# Fitting a nanobody to a DUF7882 protein from Leifsonia xyli

This site on the DUF7882 domain-containing protein of Leifsonia xyli poses a mixed chemical problem. Its helices and loops place valine, leucine and cysteine beside arginines, a lysine and a glutamate, so a binder has to cover nonpolar surface while accommodating charges of both signs.

Target sequence: MGTLQIGSTARIELDDMELEQLRVAMGVKLRCREMFAVSWTEQTQRGASEQSVLVGPGQPLLFSFDSCERPKTDRARVGELLGAASTLSGMRIETSPKPVRRSTRTDVGAAR

Starting nanobody (VHH): EVQLVESGGGLVQTGDSLRLSCAASGSISSFDMMAWFRQAPGKQRELVARVYLGYGALYADFAKVRFTISRDTAKQTVYLQMSSLRPEDTAVYYCAVSRRSELYWGQGTQVTVSS

All structures and substitution effects described here were inferred from computational predictions, and none was measured. Residues are numbered sequentially along each chain, without an antibody numbering scheme. Each candidate was built on and compared with the current lead, initially the starting nanobody.

1. The first candidate had isoleucine in place of Glu102, a CDR3 residue that only grazed target Arg33. Predicted binding was about the same, and the substitution was not kept. Isoleucine found no steady contact, and binder Ser101 lost a backbone hydrogen bond with target Arg33. The glutamate apparently contributed little.

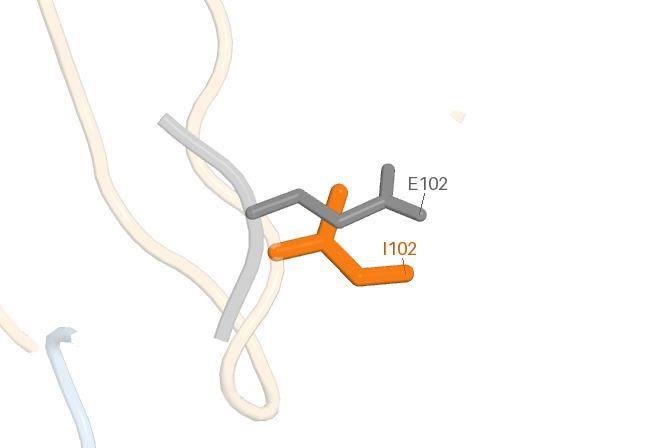
Isoleucine (orange) in place of Glu102 (gray), with no target residue, blue in other close-ups, near enough to be drawn. Each close-up shows one of several predicted models, with close polar atoms joined by dashes; the text follows the consensus of the predictions, so the two can differ.

2. In CDR1, threonine was tried in place of Asp32, which lay against target Arg31 and formed a salt bridge with it. This candidate was predicted to bind far worse. It could not be placed reliably on the target, plausibly because a neutral side chain cannot balance the arginine's charge.

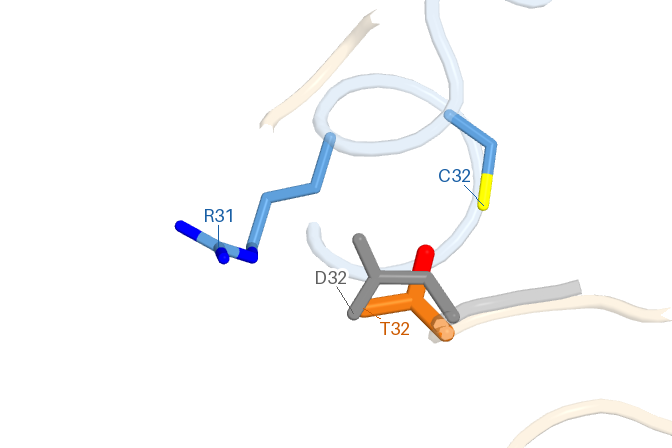
Threonine in place of Asp32, beside target Arg31 and Cys32.

3. Glutamate was put in place of Gly54, a CDR2 residue with a backbone hydrogen bond to target Arg75. The candidate came out behind in the prediction. Its binding geometry was uncertain, although an acid near arginine looks attractive. Glutamate's long side chain may have fitted this spot poorly.

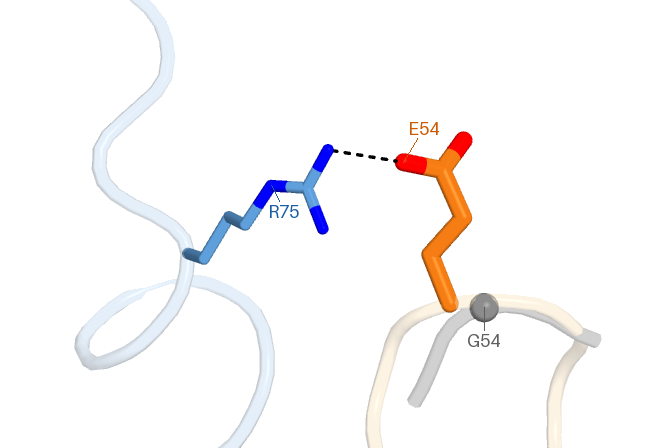
Glutamate in place of Gly54, beside target Arg75.

4. Next came histidine in place of Tyr55, whose CDR2 ring rested on target Val78 and Leu82. Predicted binding was much weaker. No dependable arrangement emerged, and the smaller, more polar ring probably made a poor cover for this hydrophobic helix face.

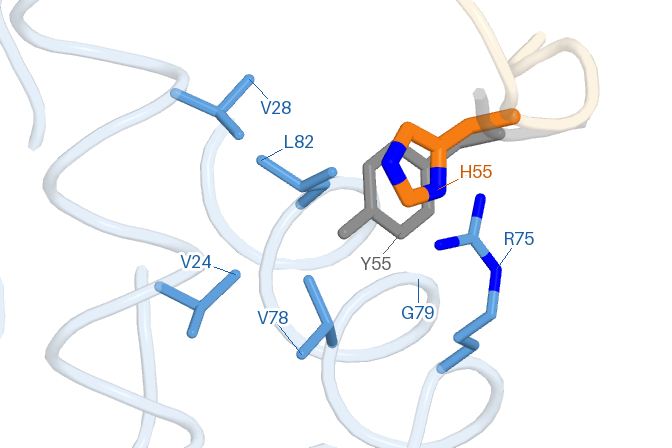
Histidine in place of Tyr55, overlaid on the earlier pose near target Arg75, Val78 and Leu82.

5. This candidate carried leucine in place of Met33, which brushed target Cys32 and Glu34 from CDR1. It was predicted to bind worse. Its placement was unresolved, and such light original contacts do not explain the loss. Branching may have disturbed the binder's local packing.

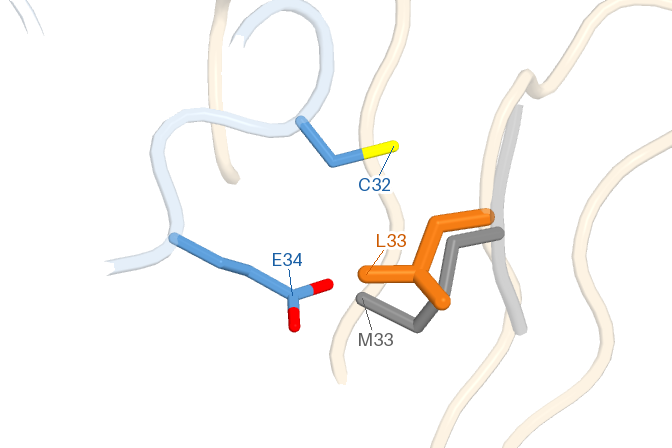
Leucine in place of Met33, near target Cys32 and Glu34.

6. Aspartate was tried in place of Gly54, the CDR2 residue linked to target Arg75 by a backbone hydrogen bond. The candidate was predicted to bind better and became the current lead. Asp54 kept that bond and added a salt bridge to the same arginine, while binder Leu58 lost its packing against target Leu82. Being one methylene shorter than glutamate, aspartate probably held its charge at a more suitable distance.

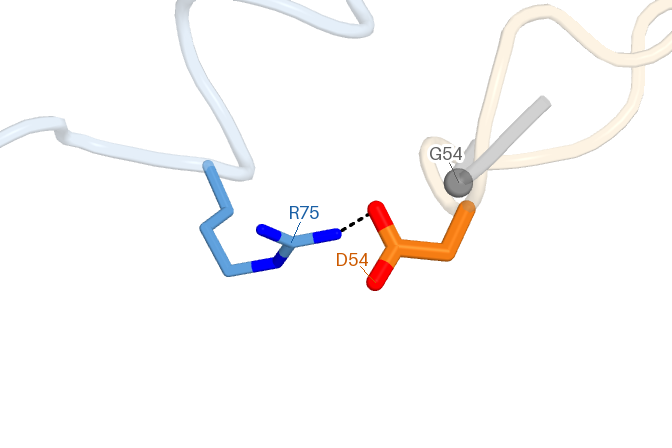
Aspartate in place of Gly54, beside target Arg75.

7. Three substitutions came together: glycine in place of Asp32, phenylalanine in place of Leu58 in CDR2, and aspartate in place of Ser98 in CDR3. The old residues contacted target Arg31, Gly83 and Cys32, respectively. The candidate fell far behind in the prediction. It had no reliable pose, and while removing the acid opposite target Arg31 was a likely contributor, the effects could not be separated.

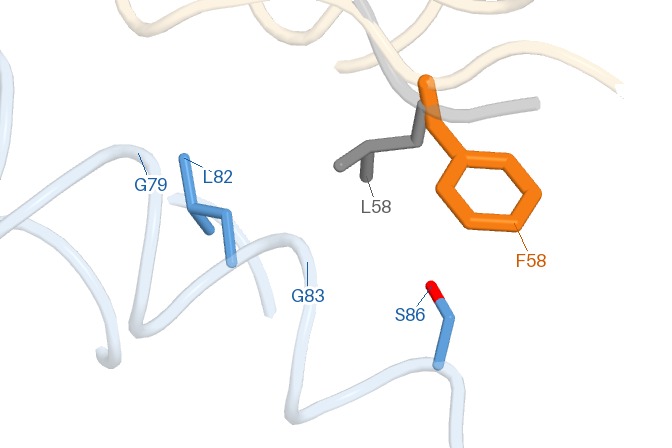
Phenylalanine in place of Leu58, near target Gly79, Leu82, Gly83 and Ser86.

8. Another combination put glutamine in place of Met33 and, in CDR3, leucine in place of Ser101 and arginine in place of Leu103. Met33 grazed target Cys32, Ser101 hydrogen-bonded with target Arg31 and Arg33 and leaned on the latter, and Leu103 had no steady partner. Predicted to bind more tightly, this became the current lead. Gln33 hydrogen-bonded to target Glu34, which Arg103 only brushed. Leu101 gave up serine's side-chain hydrogen bond but kept the backbone bonds and packed against both target arginines. The new polar bond or leucine's contact with the arginines' hydrocarbon stems could have helped, but neither was tested alone.

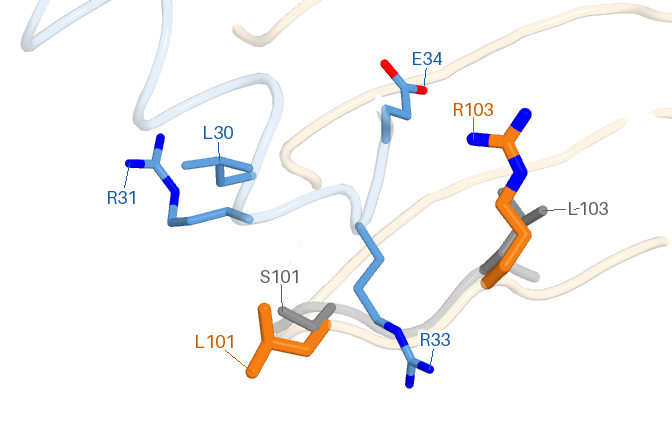
Leucine in place of Ser101 and arginine in place of Leu103, near target Arg31, Arg33 and Glu34.

9. This candidate had asparagine in place of Asp54, methionine in place of Leu58 and glutamine in place of Glu102. The old residues, in order, paired with target Arg75, rested on target Gly83 and grazed target Arg33. It was predicted to bind far more weakly. Asn54 kept the backbone bond without the salt bridge, and Gln102 had no steady contact. Met58 reached target Leu82 as well as Gly83, and binder Arg103 gained a salt bridge with target Glu34. Removing two acids near an arginine-rich surface may have outweighed those gains.

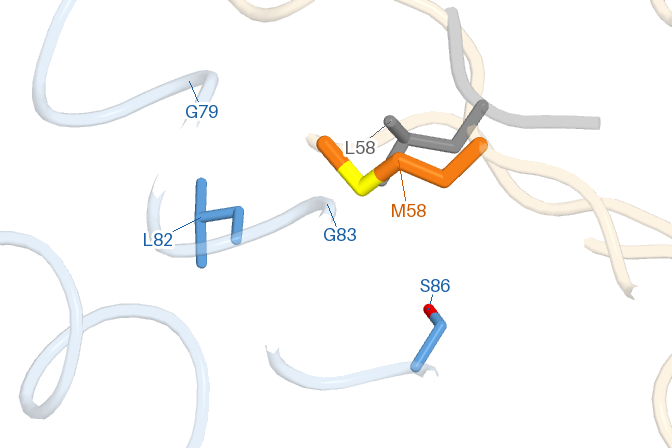
Methionine in place of Leu58, near target Gly79, Leu82, Gly83 and Ser86.

10. Glycine in place of Gln33 was combined with two CDR2 substitutions, arginine in place of Leu53 and leucine in place of Tyr55. Gln33 bonded to target Glu34, Leu53 brushed target Val28 and Arg31, and Tyr55 covered target Arg75, Val78 and Leu82. The prediction put this candidate behind. Gly33 merely grazed target Cys32, Arg53 lay against target Val28, and Leu55 retained only target Val78. The lost hydrogen bond and reduced coverage of the helix may both have mattered.

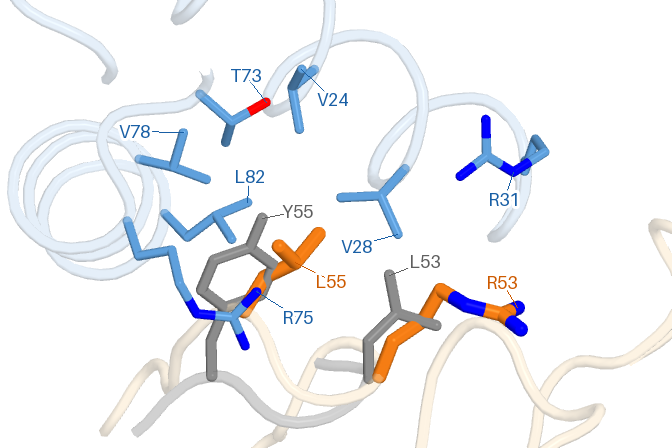
Leucine in place of Tyr55 and arginine in place of Leu53, near target Val28, Arg31, Arg75, Val78 and Leu82.

11. Serine was put in place of Arg50, a CDR2 residue that formed a salt bridge with target Glu34 but sat near the like charge of target Lys29. Predicted binding was far worse. The complex could not be modelled with confidence, suggesting that the salt bridge was worth more than any relief from repulsion.

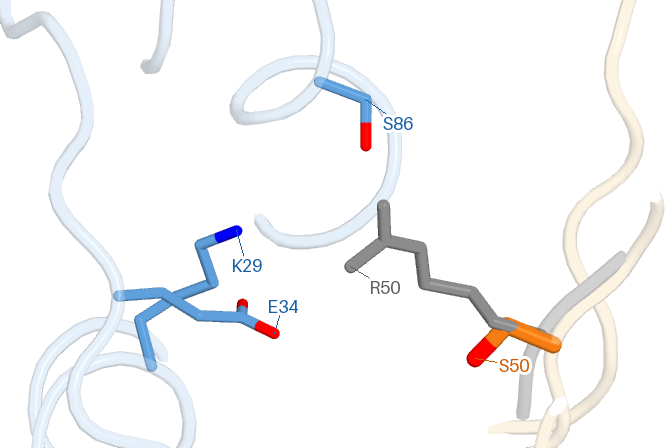
Serine in place of Arg50, overlaid on the earlier pose near target Lys29, Glu34 and Ser86.

12. Asparagine was tried in place of Asp32, the salt-bridge partner of target Arg31. The candidate came out far behind in the prediction. As with threonine, its position on the target was uncertain. Asparagine nearly matches aspartate in shape, so the charge was probably what mattered.

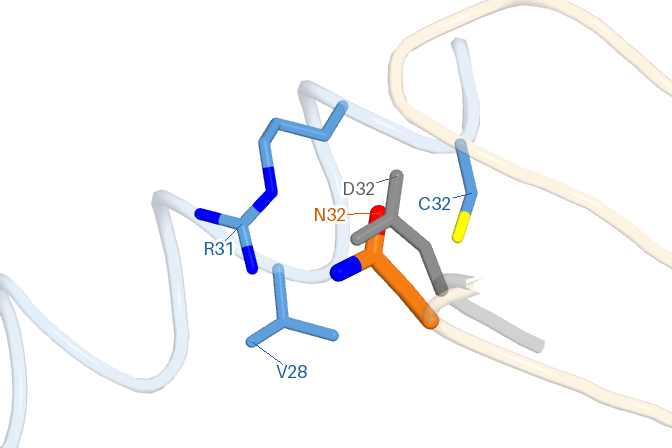
Asparagine in place of Asp32, overlaid on the earlier pose near target Val28, Arg31 and Cys32.

13. The next candidate carried proline in place of Gly56, a CDR2 residue without a steady target contact. It was predicted to bind better and became the current lead. Proline made no steady contact either, so contacts do not explain the gain. Its ring restricts the backbone and may have steadied the loop that presents binder Tyr52, Asp54 and Tyr55.

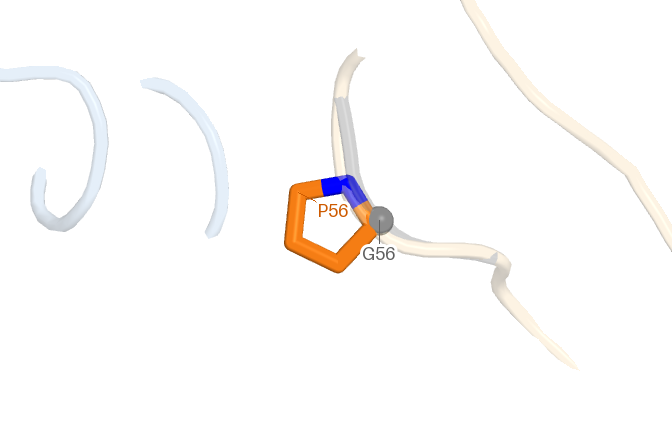
Proline in place of Gly56, with no target residue near enough to be drawn.

14. Glutamate was put in place of Tyr52 in CDR2. The tyrosine packed against target Val28, Lys29, Cys32, Glu34 and Leu82, hydrogen-bonding to both charged residues. This candidate was predicted to bind much more weakly. Glu52 formed a salt bridge with target Lys29 but stopped packing against target Cys32 and Glu34, and binder Leu58 slipped off target Gly83. Lost packing and repulsion from the nearby target Glu34 probably outweighed the new ion pair.

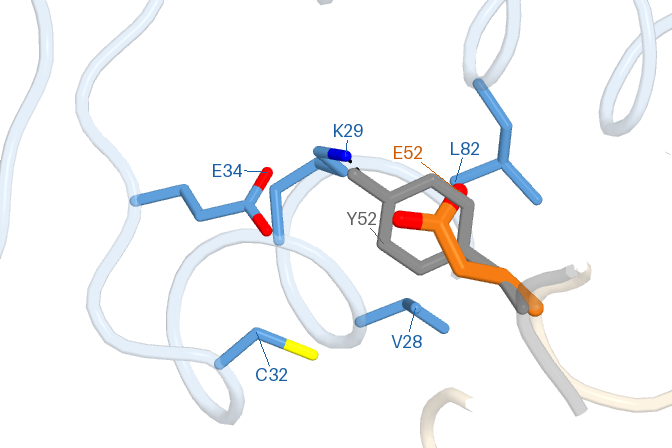
Glutamate in place of Tyr52, among target Val28, Lys29, Cys32, Glu34 and Leu82.

15. Aspartate was tried in place of Tyr55, which lay across target Arg75, Val78 and Leu82. The prediction left this candidate far behind. No trustworthy pose was found. Even with an arginine nearby, this position seemed to need a large, mostly nonpolar side chain.

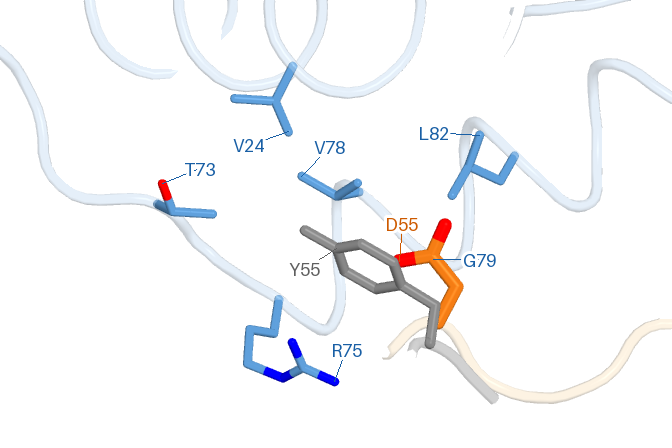
Aspartate in place of Tyr55, overlaid on the earlier pose near target Arg75, Val78 and Leu82.

16. This candidate had leucine in place of Tyr52, which covered target Val28, Cys32 and Leu82 while bonding to target Lys29 and Glu34. It was predicted to bind far worse. Its docking was uncertain, and hydrophobicity alone apparently could not replace a flat ring tipped with a hydroxyl.

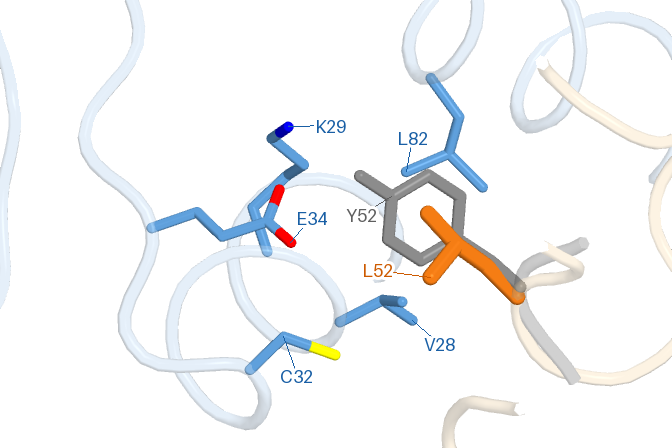
Leucine in place of Tyr52, among target Val28, Lys29, Cys32, Glu34 and Leu82.

17. Isoleucine was put in place of Leu53, which made only glancing contact with target Val28 and Arg31. Predicted binding was much weaker. Ile53 had no steady contact, and neighbouring Asp54 lost its salt bridge with target Arg75. Moving the branch closer to the backbone may have shifted the loop.

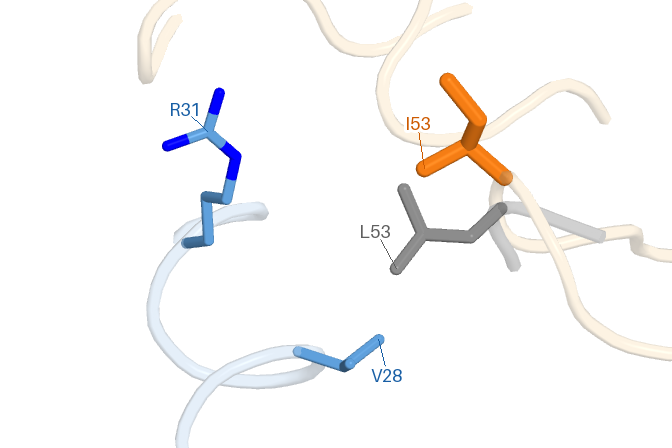
Isoleucine in place of Leu53, near target Val28 and Arg31.

18. Phenylalanine in place of Leu53 came with tryptophan in place of Asp54 and aspartate in place of Ser98. The old residues, in order, brushed target Val28 and Arg31, paired with target Arg75 and rested on target Cys32. The candidate was predicted to bind far worse. It could not be positioned with confidence. Crowding in CDR2, the missing acid at 54 or the new charge at 98 could each have contributed.

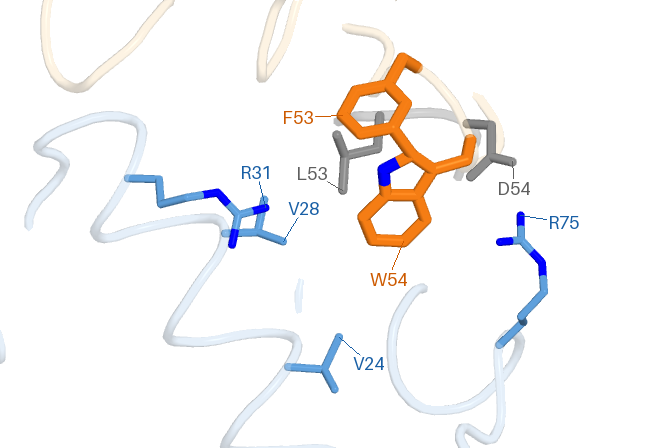
Tryptophan in place of Asp54 and phenylalanine in place of Leu53, overlaid on the earlier pose near target Val24, Val28, Arg31 and Arg75.

The best design overall was candidate 13, which carried Gln33, Asp54, Pro56, Leu101 and Arg103. It was predicted to bind far better than the starting nanobody, and its interface was modelled with confidence.

Final sequence: EVQLVESGGGLVQTGDSLRLSCAASGSISSFDQMAWFRQAPGKQRELVARVYLDYPALYADFAKVRFTISRDTAKQTVYLQMSSLRPEDTAVYYCAVSRRLERYWGQGTQVTVSS

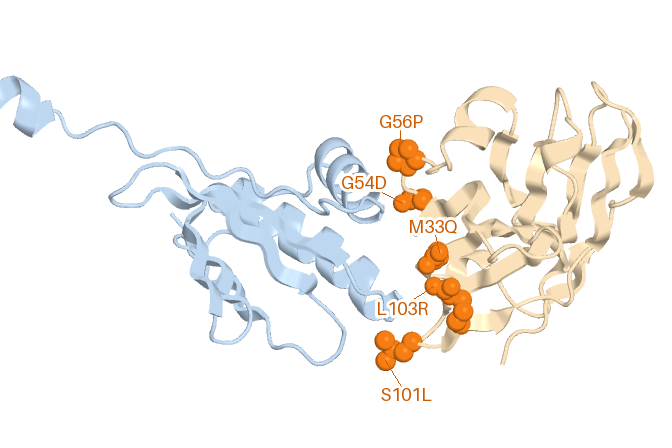
The final complex, with the target pale blue, the binder pale orange and the substituted side chains as orange spheres.

Against this target, the predictions favor two binder tyrosines supported by well-placed charges. Tyr52 covers nonpolar surface while bonding to target Lys29 and Glu34, and Tyr55 lies over target Arg75, Val78 and Leu82. Around them, the preferred residues are aspartate at 32 for target Arg31, aspartate at 54 for target Arg75, and arginine at 50 for target Glu34. Leucine at 53 and proline at 56 are favored despite little direct contact, perhaps because they shape CDR2. Gln33, Leu101 and Arg103 are supported only as a group, while Leu58 and Ser98 supply packing but were never varied alone.

The predictions argue against neutralizing binder Asp32 or Arg50, putting a longer acid at 54, or trading either tyrosine for a smaller or charged side chain. They also counsel caution with conservative swaps in CDR2, where even an isomer of leucine carried a large predicted cost.